User: The target is a toluene tolerance protein from Colwelliaceae, and the binder is a nanobody.

Target sequence: MRTAFFLLLSVFSLSLAAQPTLTPKEVISQTGDKLFSRIAASQTELQKFPELMRNIVEEELMPAVDYRYAAFKILGKHVRKASKEQRIKFVNSMKHYLVRTYATALNQYKDQKVSYGQSKLSNSGKLASVDALISENGKPDIHLTFQMRQNRETGQWKAYDMIVEGISLLSSKQSEFNTRINKYGLDQVTIELAALNK

Starting nanobody: DVQLVESGGGLVQPGGSLRLSCAASGDTISLYIMGWYRQAPGKQRELVATIYPNGSTDYADSVKGRFTISRDNAKNTVYLQMNSLRPEDTAVYYCNARFVSPGLQTSDYWGQGTLVTVSS

Modelled complex:
Amino acid sequence: MRTAFFLLLSVFSLSLAAQPTLTPKEVISQTGDKLFSRIAASQTELQKFPELMRNIVEEELMPAVDYRYAAFKILGKHVRKASKEQRIKFVNSMKHYLVRTYATALNQYKDQKVSYGQSKLSNSGKLASVDALISENGKPDIHLTFQMRQNRETGQWKAYDMIVEGISLLSSKQSEFNTRINKYGLDQVTIELAALNK
Amino acid sequence: DVQLVESGGGLVQPGGSLRLSCAASGDTISLYIMGWYRQAPGKQRELVATIYPNGSTDYADSVKGRFTISRDNAKNTVYLQMNSLRPEDTAVYYCNARFVSPGLQTSDYWGQGTLVTVSS
Repeated sequence: MRTAFFLLLSVFSLSLAAQPTLTPKEVISQTGDKLFSRIAASQTELQKFPELMRNIVEEELMPAVDYRYAAFKILGKHVRKASKEQRIKFVNSMKHYLVRTYATALNQYKDQKVSYGQSKLSNSGKLASVDALISENGKPDIHLTFQMRQNRETGQWKAYDMIVEGISLLSSKQSEFNTRINKYGLDQVTIELAALNK
Repeated sequence: DVQLVESGGGLVQPGGSLRLSCAASGDTISLYIMGWYRQAPGKQRELVATIYPNGSTDYADSVKGRFTISRDNAKNTVYLQMNSLRPEDTAVYYCNARFVSPGLQTSDYWGQGTLVTVSS
């Protein structure tokens, strides 16, 4: 009887169990829970080195954000006019801008509660929304809706928009960037985006 | 950054009316959640009225039917119409602007306040 035979059976029984794909609501809630738990555990280091929040955001938050899709929606009509290289540069600049922006916001601690409500699937099953509520004592509740998109190859859900009290942040950013690209050109706006919040 | 300046406070008799204004500068308020708060002497600041970017409104129970919040985006201004005033409405009234960032963090901006006194 050879030890190698039992090892092969053990490896086969452990190695290939697929994890269930998280639902849209689970993506949002578990991302939030992990993010704030890591921030809480890192308070001493963050007080000394606030820039470490960028690493936390990139590792814990950005995997749940469909920033490539969001960037293309922001480009809108300019996508077709942009070269492949211009599109890659804009997407990368957008990613880094989002990391810096989220890190700056998260370094401004607030005593807020976030709760998650209903989620809805589109008829195609490829789009979803997840409702959320921000509560702070003595202040009005803020109703949010995350717009989610499923990657067909991985089955993973990612957020590409946030609706704040009926107003799309993606649509607001598309309008802002469209004006700036028309005035200054895509390359200049991409450079400016890369420089923001450095 | 948005800066807020309240005006329109003063002395009024019970049953009277006042209209408060909150003029905003430094940013447009169309995407902000705007609100009126008040603080009576010796009490904590309390929410009075809210107006959301979509135009919906909400009120504290103590002022429902008497107070109306409104906004004029062309003037970048929020109003509080206060009718049927009572002595217990006496307070400093504060305008607030709240913005929600994509990181689910809120930013709050406050005015200096305007005093409303309701007394005989």

What is the site like?

Expert: It spans target helices bearing Tyr102, Gln108 and Leu169, strands bearing Ile142, His143, Met162 and Val164, and loops that include Tyr109, Glu136, Pro140, Glu165 and Ile167. Numbering is sequential along each chain and follows no antibody scheme. All structures and effects here are computed, not measured. Each mutant is compared with the template, meaning the best design so far.

User: Does p.Ser107Asn in the binder favour binding or disfavour it?

Expert: Neither, the prediction suggests. The starting nanobody has no reliable placement on the target, so the contacts of Ser107 in its CDR3 loop are unknown. The new asparagine hydrogen-bonds to target Gln108, but this brings no clear advantage, and the template keeps serine.

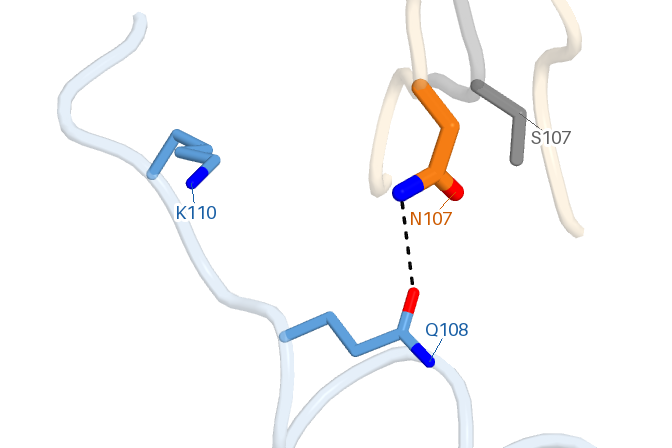
The p.Ser107Asn substitution, with the old side chain in gray, the new one in orange, and target Gln108 and Lys110 in blue. Each close-up shows one of several predicted models, with close polar atoms joined by dashes; only those that persist from model to model count as bonds in the text.

User: Is p.Thr50Lys a gain-of-affinity substitution?

Expert: No, it is predicted to reduce affinity. A short CDR2 side chain becomes long and positively charged, but neither version docks convincingly, so contacts cannot explain the loss. Threonine stays.

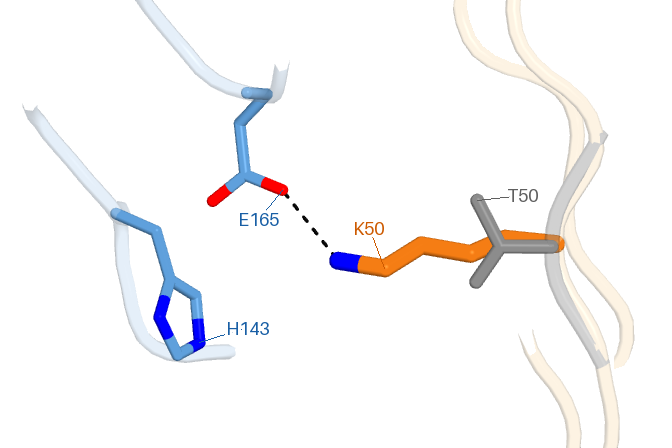
The p.Thr50Lys substitution with target His143 and Glu165, the old binder overlaid on the new pose.

User: Is the interaction with the target likely to be reinforced by p.Gln105Arg?

Expert: No, it is expected to be left much as it is. Arginine adds a positive charge to CDR3, yet the nanobody's position remains uncertain, leaving no contacts to compare. The substitution is not kept.

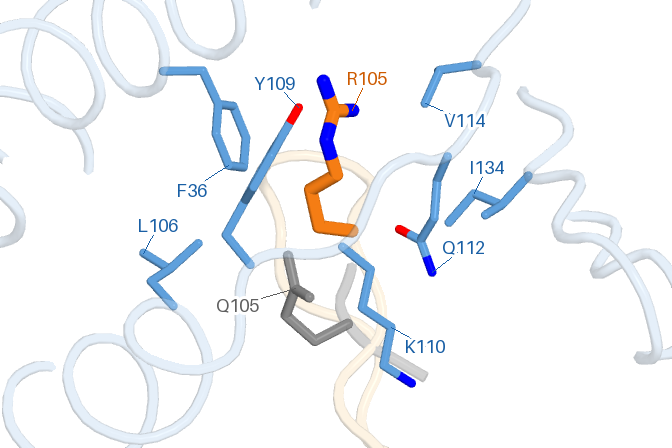
The p.Gln105Arg substitution among target residues including Phe36, Tyr109, Gln112 and Ile134.

User: I'm thinking about p.Tyr52Asp for the binder. Worth it?

Expert: Probably not; binding is predicted to fall. An aromatic ring in CDR2 gives way to a short acidic group. With no trustworthy pose before or after, the cause is unclear, and the template is unchanged.

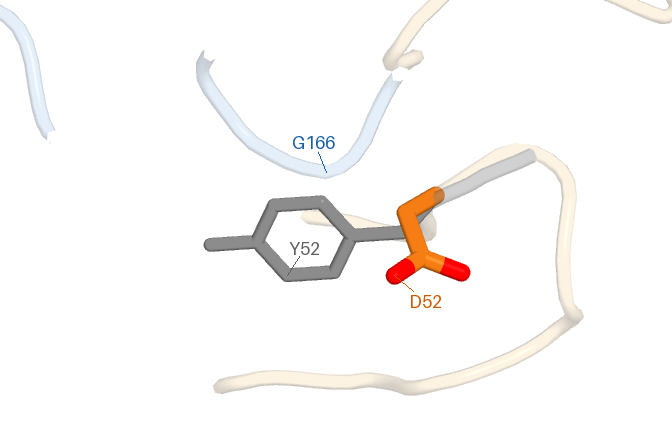
The p.Tyr52Asp substitution with target Gly166, the old binder overlaid on the new pose.

User: Should p.Arg98Asn be avoided?

Expert: Yes, predicted binding drops. The base of CDR3 loses a long, positive side chain, though neither model is settled enough to show which contacts are affected. The starting design remains the template.

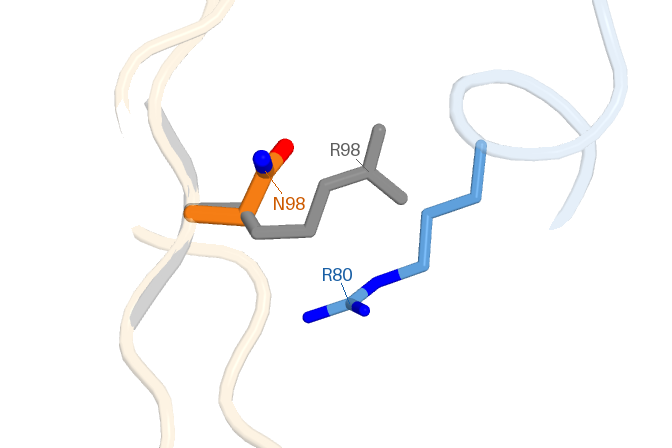
The p.Arg98Asn substitution with target Arg80, the old binder overlaid on the new pose.

User: Give a verdict on p.Tyr52Arg: tighter, looser, or same binding?

Expert: Much tighter, by prediction. The nanobody goes from an uncertain placement to a well-defined one. Its Arg52 forms a salt bridge with target Glu165, hydrogen-bonds to the backbone of target Asp141, and both rests against and hydrogen-bonds to target His143.

Arginine offers reach, positive charge and several hydrogen-bond donors, which probably lets it engage all three partners at once. An acidic partner would also fit the poor result with aspartate here. This mutant becomes the template.

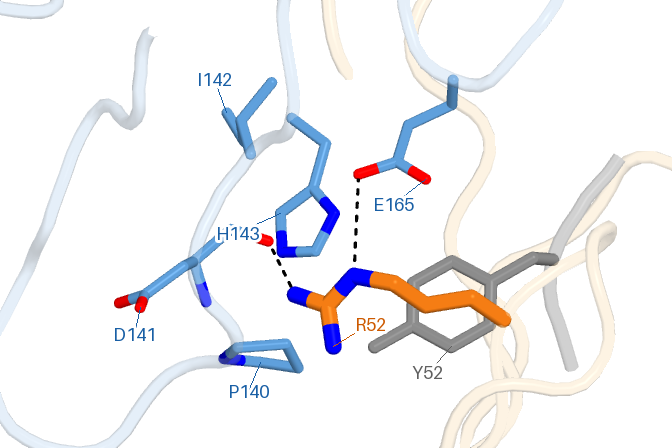
The p.Tyr52Arg substitution with target Pro140, Asp141, Ile142, His143 and Glu165.

User: Does p.Thr106Lys favour binding or disfavour it?

Expert: It favours it in the model. Threonine at this CDR3 position hydrogen-bonds to target Gln108, whereas lysine lies against target Tyr109 and forms a salt bridge with target Glu136. The exchange plausibly pays because lysine's hydrocarbon stem can cover the ring while its charged tip reaches the acid. The template now carries p.Tyr52Arg+p.Thr106Lys.

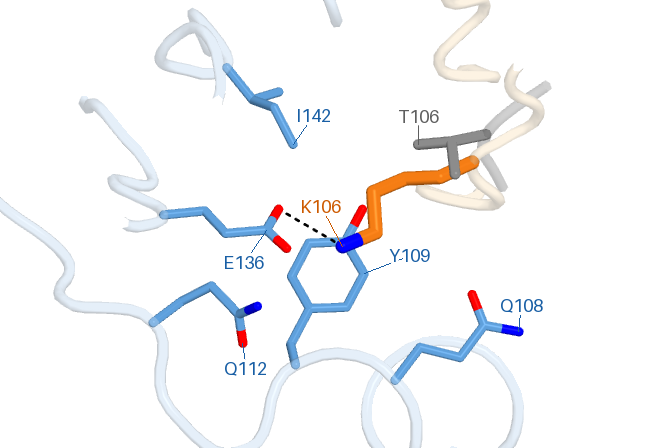
The p.Thr106Lys substitution with target Gln108, Tyr109, Gln112, Glu136 and Ile142.

User: Is p.Val100Trp a gain-of-affinity substitution?

Expert: No, computed affinity falls. Val100 in CDR3 sits against target Ile142 and Val164, and tryptophan extends this to target Ile134, Leu144 and Met162. Binder Arg98 and Pro102 also gain packing. However, binder Pro102 loses its backbone hydrogen bond to target Tyr102, and binder Leu47 and Phe99 part from target Lys139 and Ile167, respectively.

The bulky ring seems to fit only by disturbing its neighbours, so touching more of the target need not help. Valine stays.

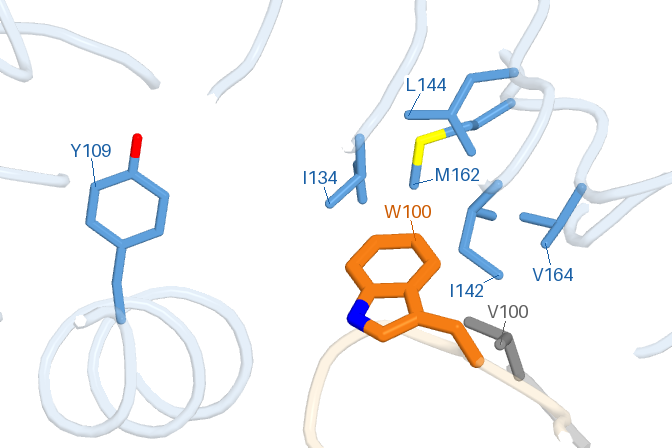
The p.Val100Trp substitution with target Tyr109, Ile134, Ile142, Leu144, Met162 and Val164.

User: Is the interaction likely to be reinforced by p.Val100Asn?

Expert: No, it is predicted to be severely undermined. Asparagine gives up valine's packing against target Ile142 and Val164 and finds no lasting partner. Some packing appears elsewhere, but binder Leu31 and Phe99 both leave target Ile167, and binder Leu47 leaves target Lys139. A polar amide probably suits this hydrophobic patch poorly, since it must shed water with little in return. The template keeps valine.

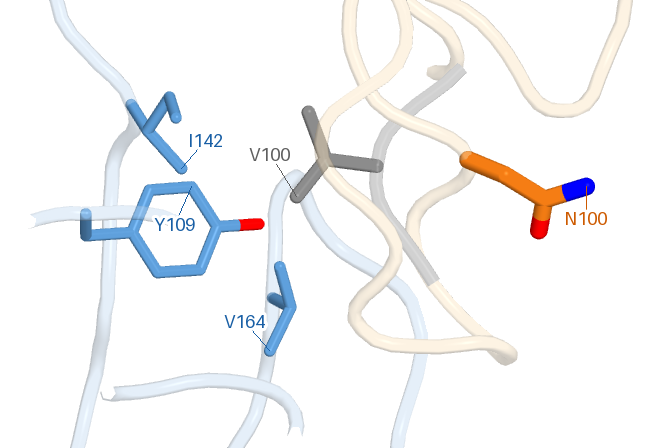
The p.Val100Asn substitution with target Tyr109, Ile142 and Val164.

User: I'm considering p.Ile33Asp. Worth it?

Expert: Probably not; a large fall in binding is predicted. Ile33 in CDR1 rests against target Pro140 and Glu165, and with aspartate the nanobody can no longer be placed reliably. Lost hydrophobic packing is a likely cause, perhaps compounded by repulsion from that glutamate. Isoleucine is retained.

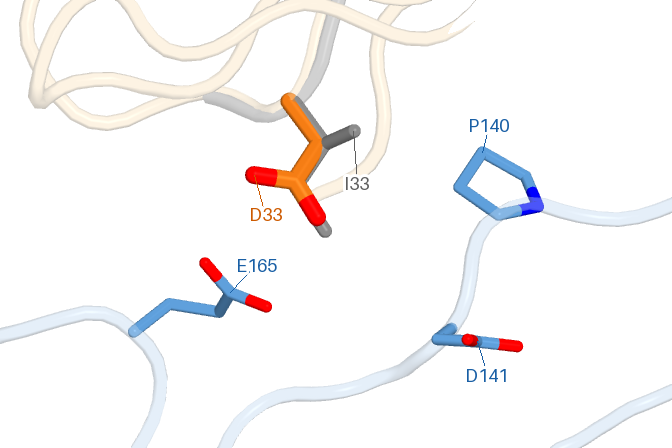
The p.Ile33Asp substitution with target Pro140, Asp141 and Glu165, the mutant overlaid on the template's pose.

User: Should p.Leu104Gly be avoided?

Expert: Yes, modelled binding drops sharply. Leu104 in CDR3 nestles among target Tyr102, Tyr109, Met162 and Val164, and its backbone hydrogen-bonds to that same Tyr109. Glycine only grazes target Ala105. Binder Pro102 gains contact with target Val164 but loses its hydrogen bond to target Tyr102 and its packing against target Ser168. Removing the side chain probably empties a hydrophobic pocket and may loosen the loop, so leucine stays.

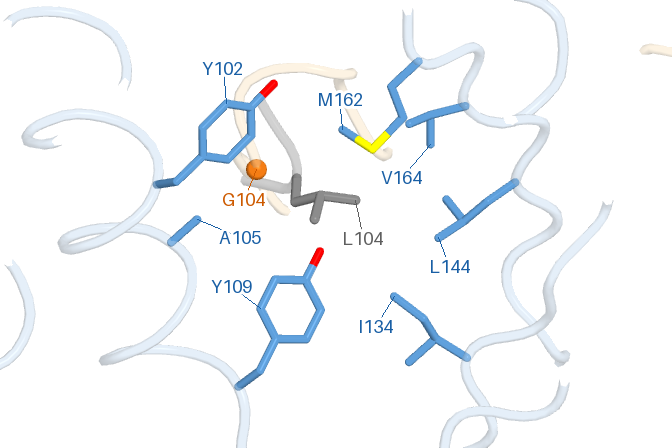
The p.Leu104Gly substitution among target residues including Tyr102, Ala105, Tyr109, Met162 and Val164.

User: Give a verdict on p.Ser101Asn: tighter, looser, or same binding?

Expert: About the same, as computed. Serine and asparagine both merely brush target Val164, which suggests that this CDR3 side chain contributes little directly. The template is unchanged.

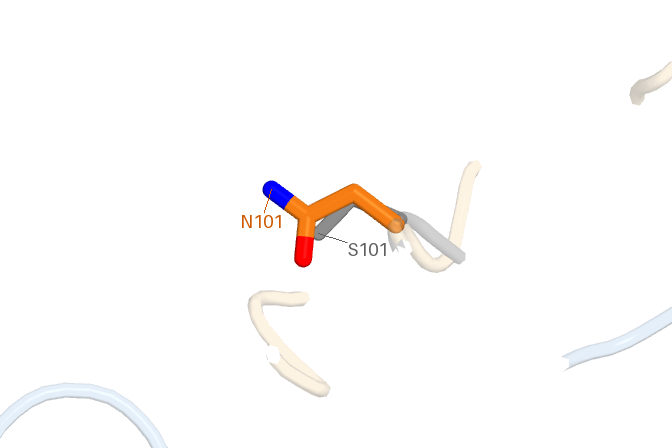
The p.Ser101Asn substitution, with no target residue near enough to be drawn.

User: Does p.Arg52Ile favour binding or disfavour it?

Expert: It strongly disfavours it in the prediction. Isoleucine's side chain cannot reproduce arginine's salt bridge to target Glu165 or its hydrogen bonds to target Asp141 and His143, and the pose becomes uncertain again. With tyrosine and aspartate also inferior, this position appears to need a long, positive hydrogen-bond donor. Arginine stays.

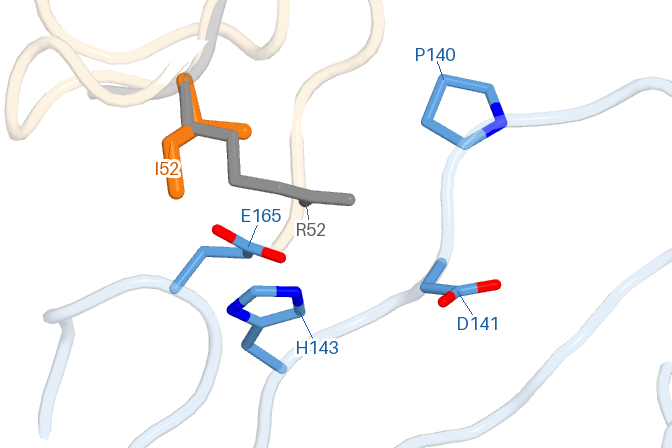
The p.Arg52Ile substitution with target Pro140, Asp141, His143 and Glu165, the mutant overlaid on the template's pose.

User: Is p.Leu31Phe a gain-of-affinity substitution?

Expert: No, predicted affinity is essentially unchanged. Both side chains at this CDR1 position lean on target Ile167, which seems to accept either hydrophobic shape. The salt bridge from binder Arg98 to target Glu136 disappears without an evident net cost. The template keeps leucine.

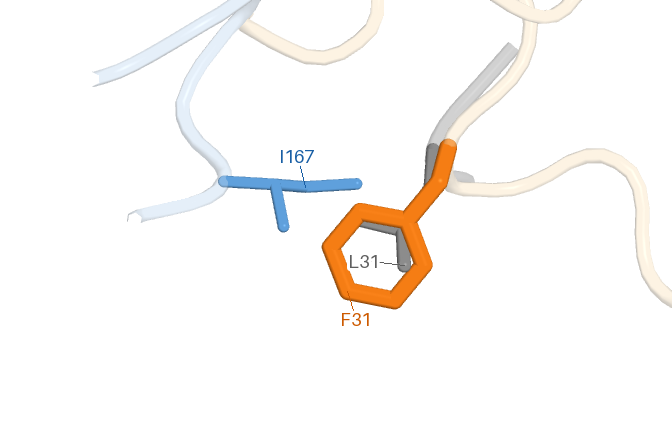
The p.Leu31Phe substitution with target Ile167.

User: Is the interaction likely to be reinforced by p.Pro102Arg?

Expert: No, it is expected to be undermined. Binder Pro102 lies against target Ile167, Ser168 and Leu169, and its backbone hydrogen-bonds to target Tyr102. Arginine keeps the packing but trades that bond for one to target Ser172. Binder Leu104 picks up target Leu144, while binder Phe99 loses target Ile167. Proline's rigid ring may hold CDR3 in a shape that flexible arginine cannot maintain. Proline stays.

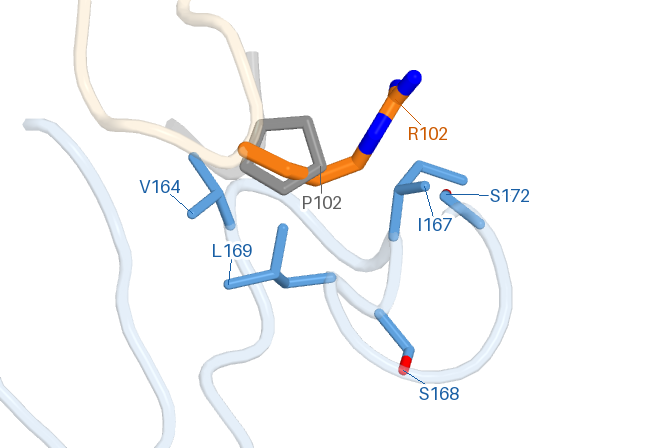
The p.Pro102Arg substitution with target Val164, Ile167, Ser168, Leu169 and Ser172.

User: I'm thinking about p.Gly103Asp. Worth it?

Expert: Not for binding; no real change is expected. This CDR3 glycine only skims target Thr101, Tyr102 and Ala105. Aspartate presses against target Thr101 and forms a salt bridge with target Lys173, but the bridge from binder Arg98 to target Glu136 is lost. The gains and the loss may cancel, and the substitution is not kept.

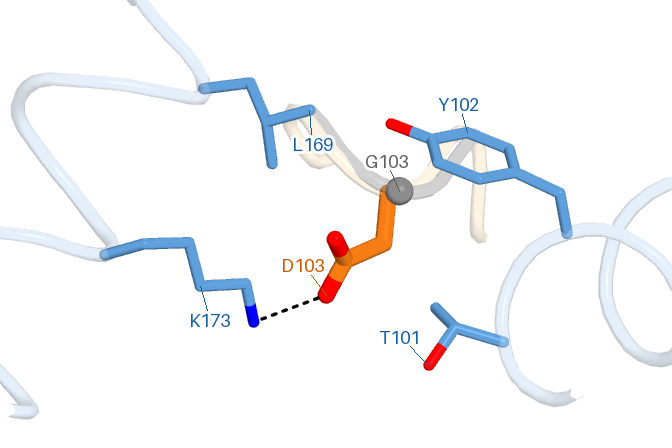
The p.Gly103Asp substitution with target Thr101, Tyr102, Leu169 and Lys173.

User: Should p.Ile33Asn be avoided?

Expert: Yes, predicted binding drops steeply. Isoleucine's packing against target Pro140 and Glu165 is gone, and asparagine makes no stable contact in its place. Binder Leu31 also loses target Ile167, and binder Leu47 loses target Pro140. Since neutral asparagine and charged aspartate both fare badly, lost hydrophobic packing is a likelier explanation than charge alone. Isoleucine stays.

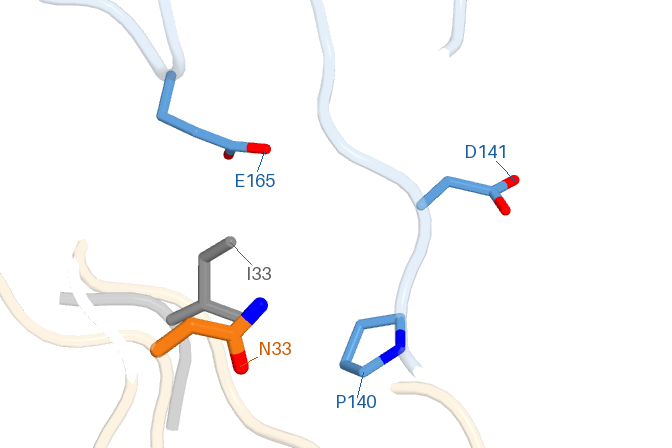
The p.Ile33Asn substitution with target Pro140, Asp141 and Glu165.

User: Which design comes out best overall?

Expert: The nanobody carrying p.Tyr52Arg+p.Thr106Lys. It is predicted to bind far better than the starting design, and its interface is modelled with confidence.

Final sequence: DVQLVESGGGLVQPGGSLRLSCAASGDTISLYIMGWYRQAPGKQRELVATIRPNGSTDYADSVKGRFTISRDNAKNTVYLQMNSLRPEDTAVYYCNARFVSPGLQKSDYWGQGTLVTVSS

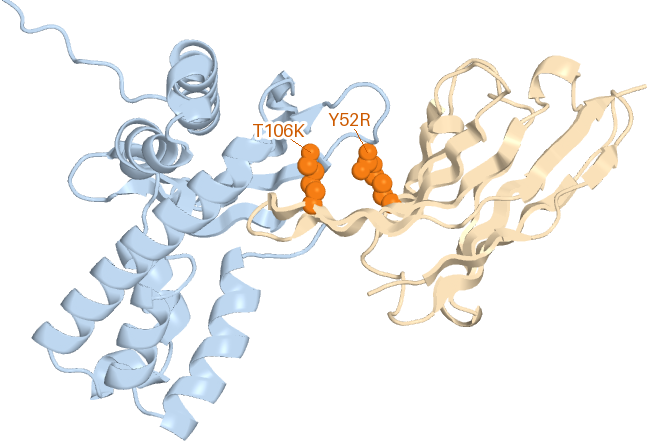
The whole final complex, with the target in pale blue, the binder in pale orange, and the side chains changed by p.Tyr52Arg+p.Thr106Lys as orange spheres.

User: So what does this target want from a binder?

Expert: The predictions favour a hydrophobic centre flanked by well-placed positive charges. Binder Arg52 brings the largest gain, engaging target Asp141, His143 and Glu165, and binder Lys106 adds to it at target Tyr109 and Glu136. The centre calls for medium-sized aliphatic side chains: binder Ile33 against target Pro140, binder Val100 against target Ile142 and Val164, and binder Leu104 among target Tyr102, Tyr109, Met162 and Val164. Proline is preferred to arginine at binder position 102.

Binder Thr50 and Arg98, which meet target Pro140 and Glu136 respectively in the final model, also look worth keeping, although their replacements are assessed only in the starting design. Binder positions 31, 101 and 103 each tolerate the one substitution tried, without gain.

The predictions argue against short polar residues at binder positions 33 and 100, tryptophan at 100, glycine at 104, and giving up arginine at 52. They also discourage adding positive charge indiscriminately: here it helps only where the new side chain is modelled to reach an acidic partner on the target.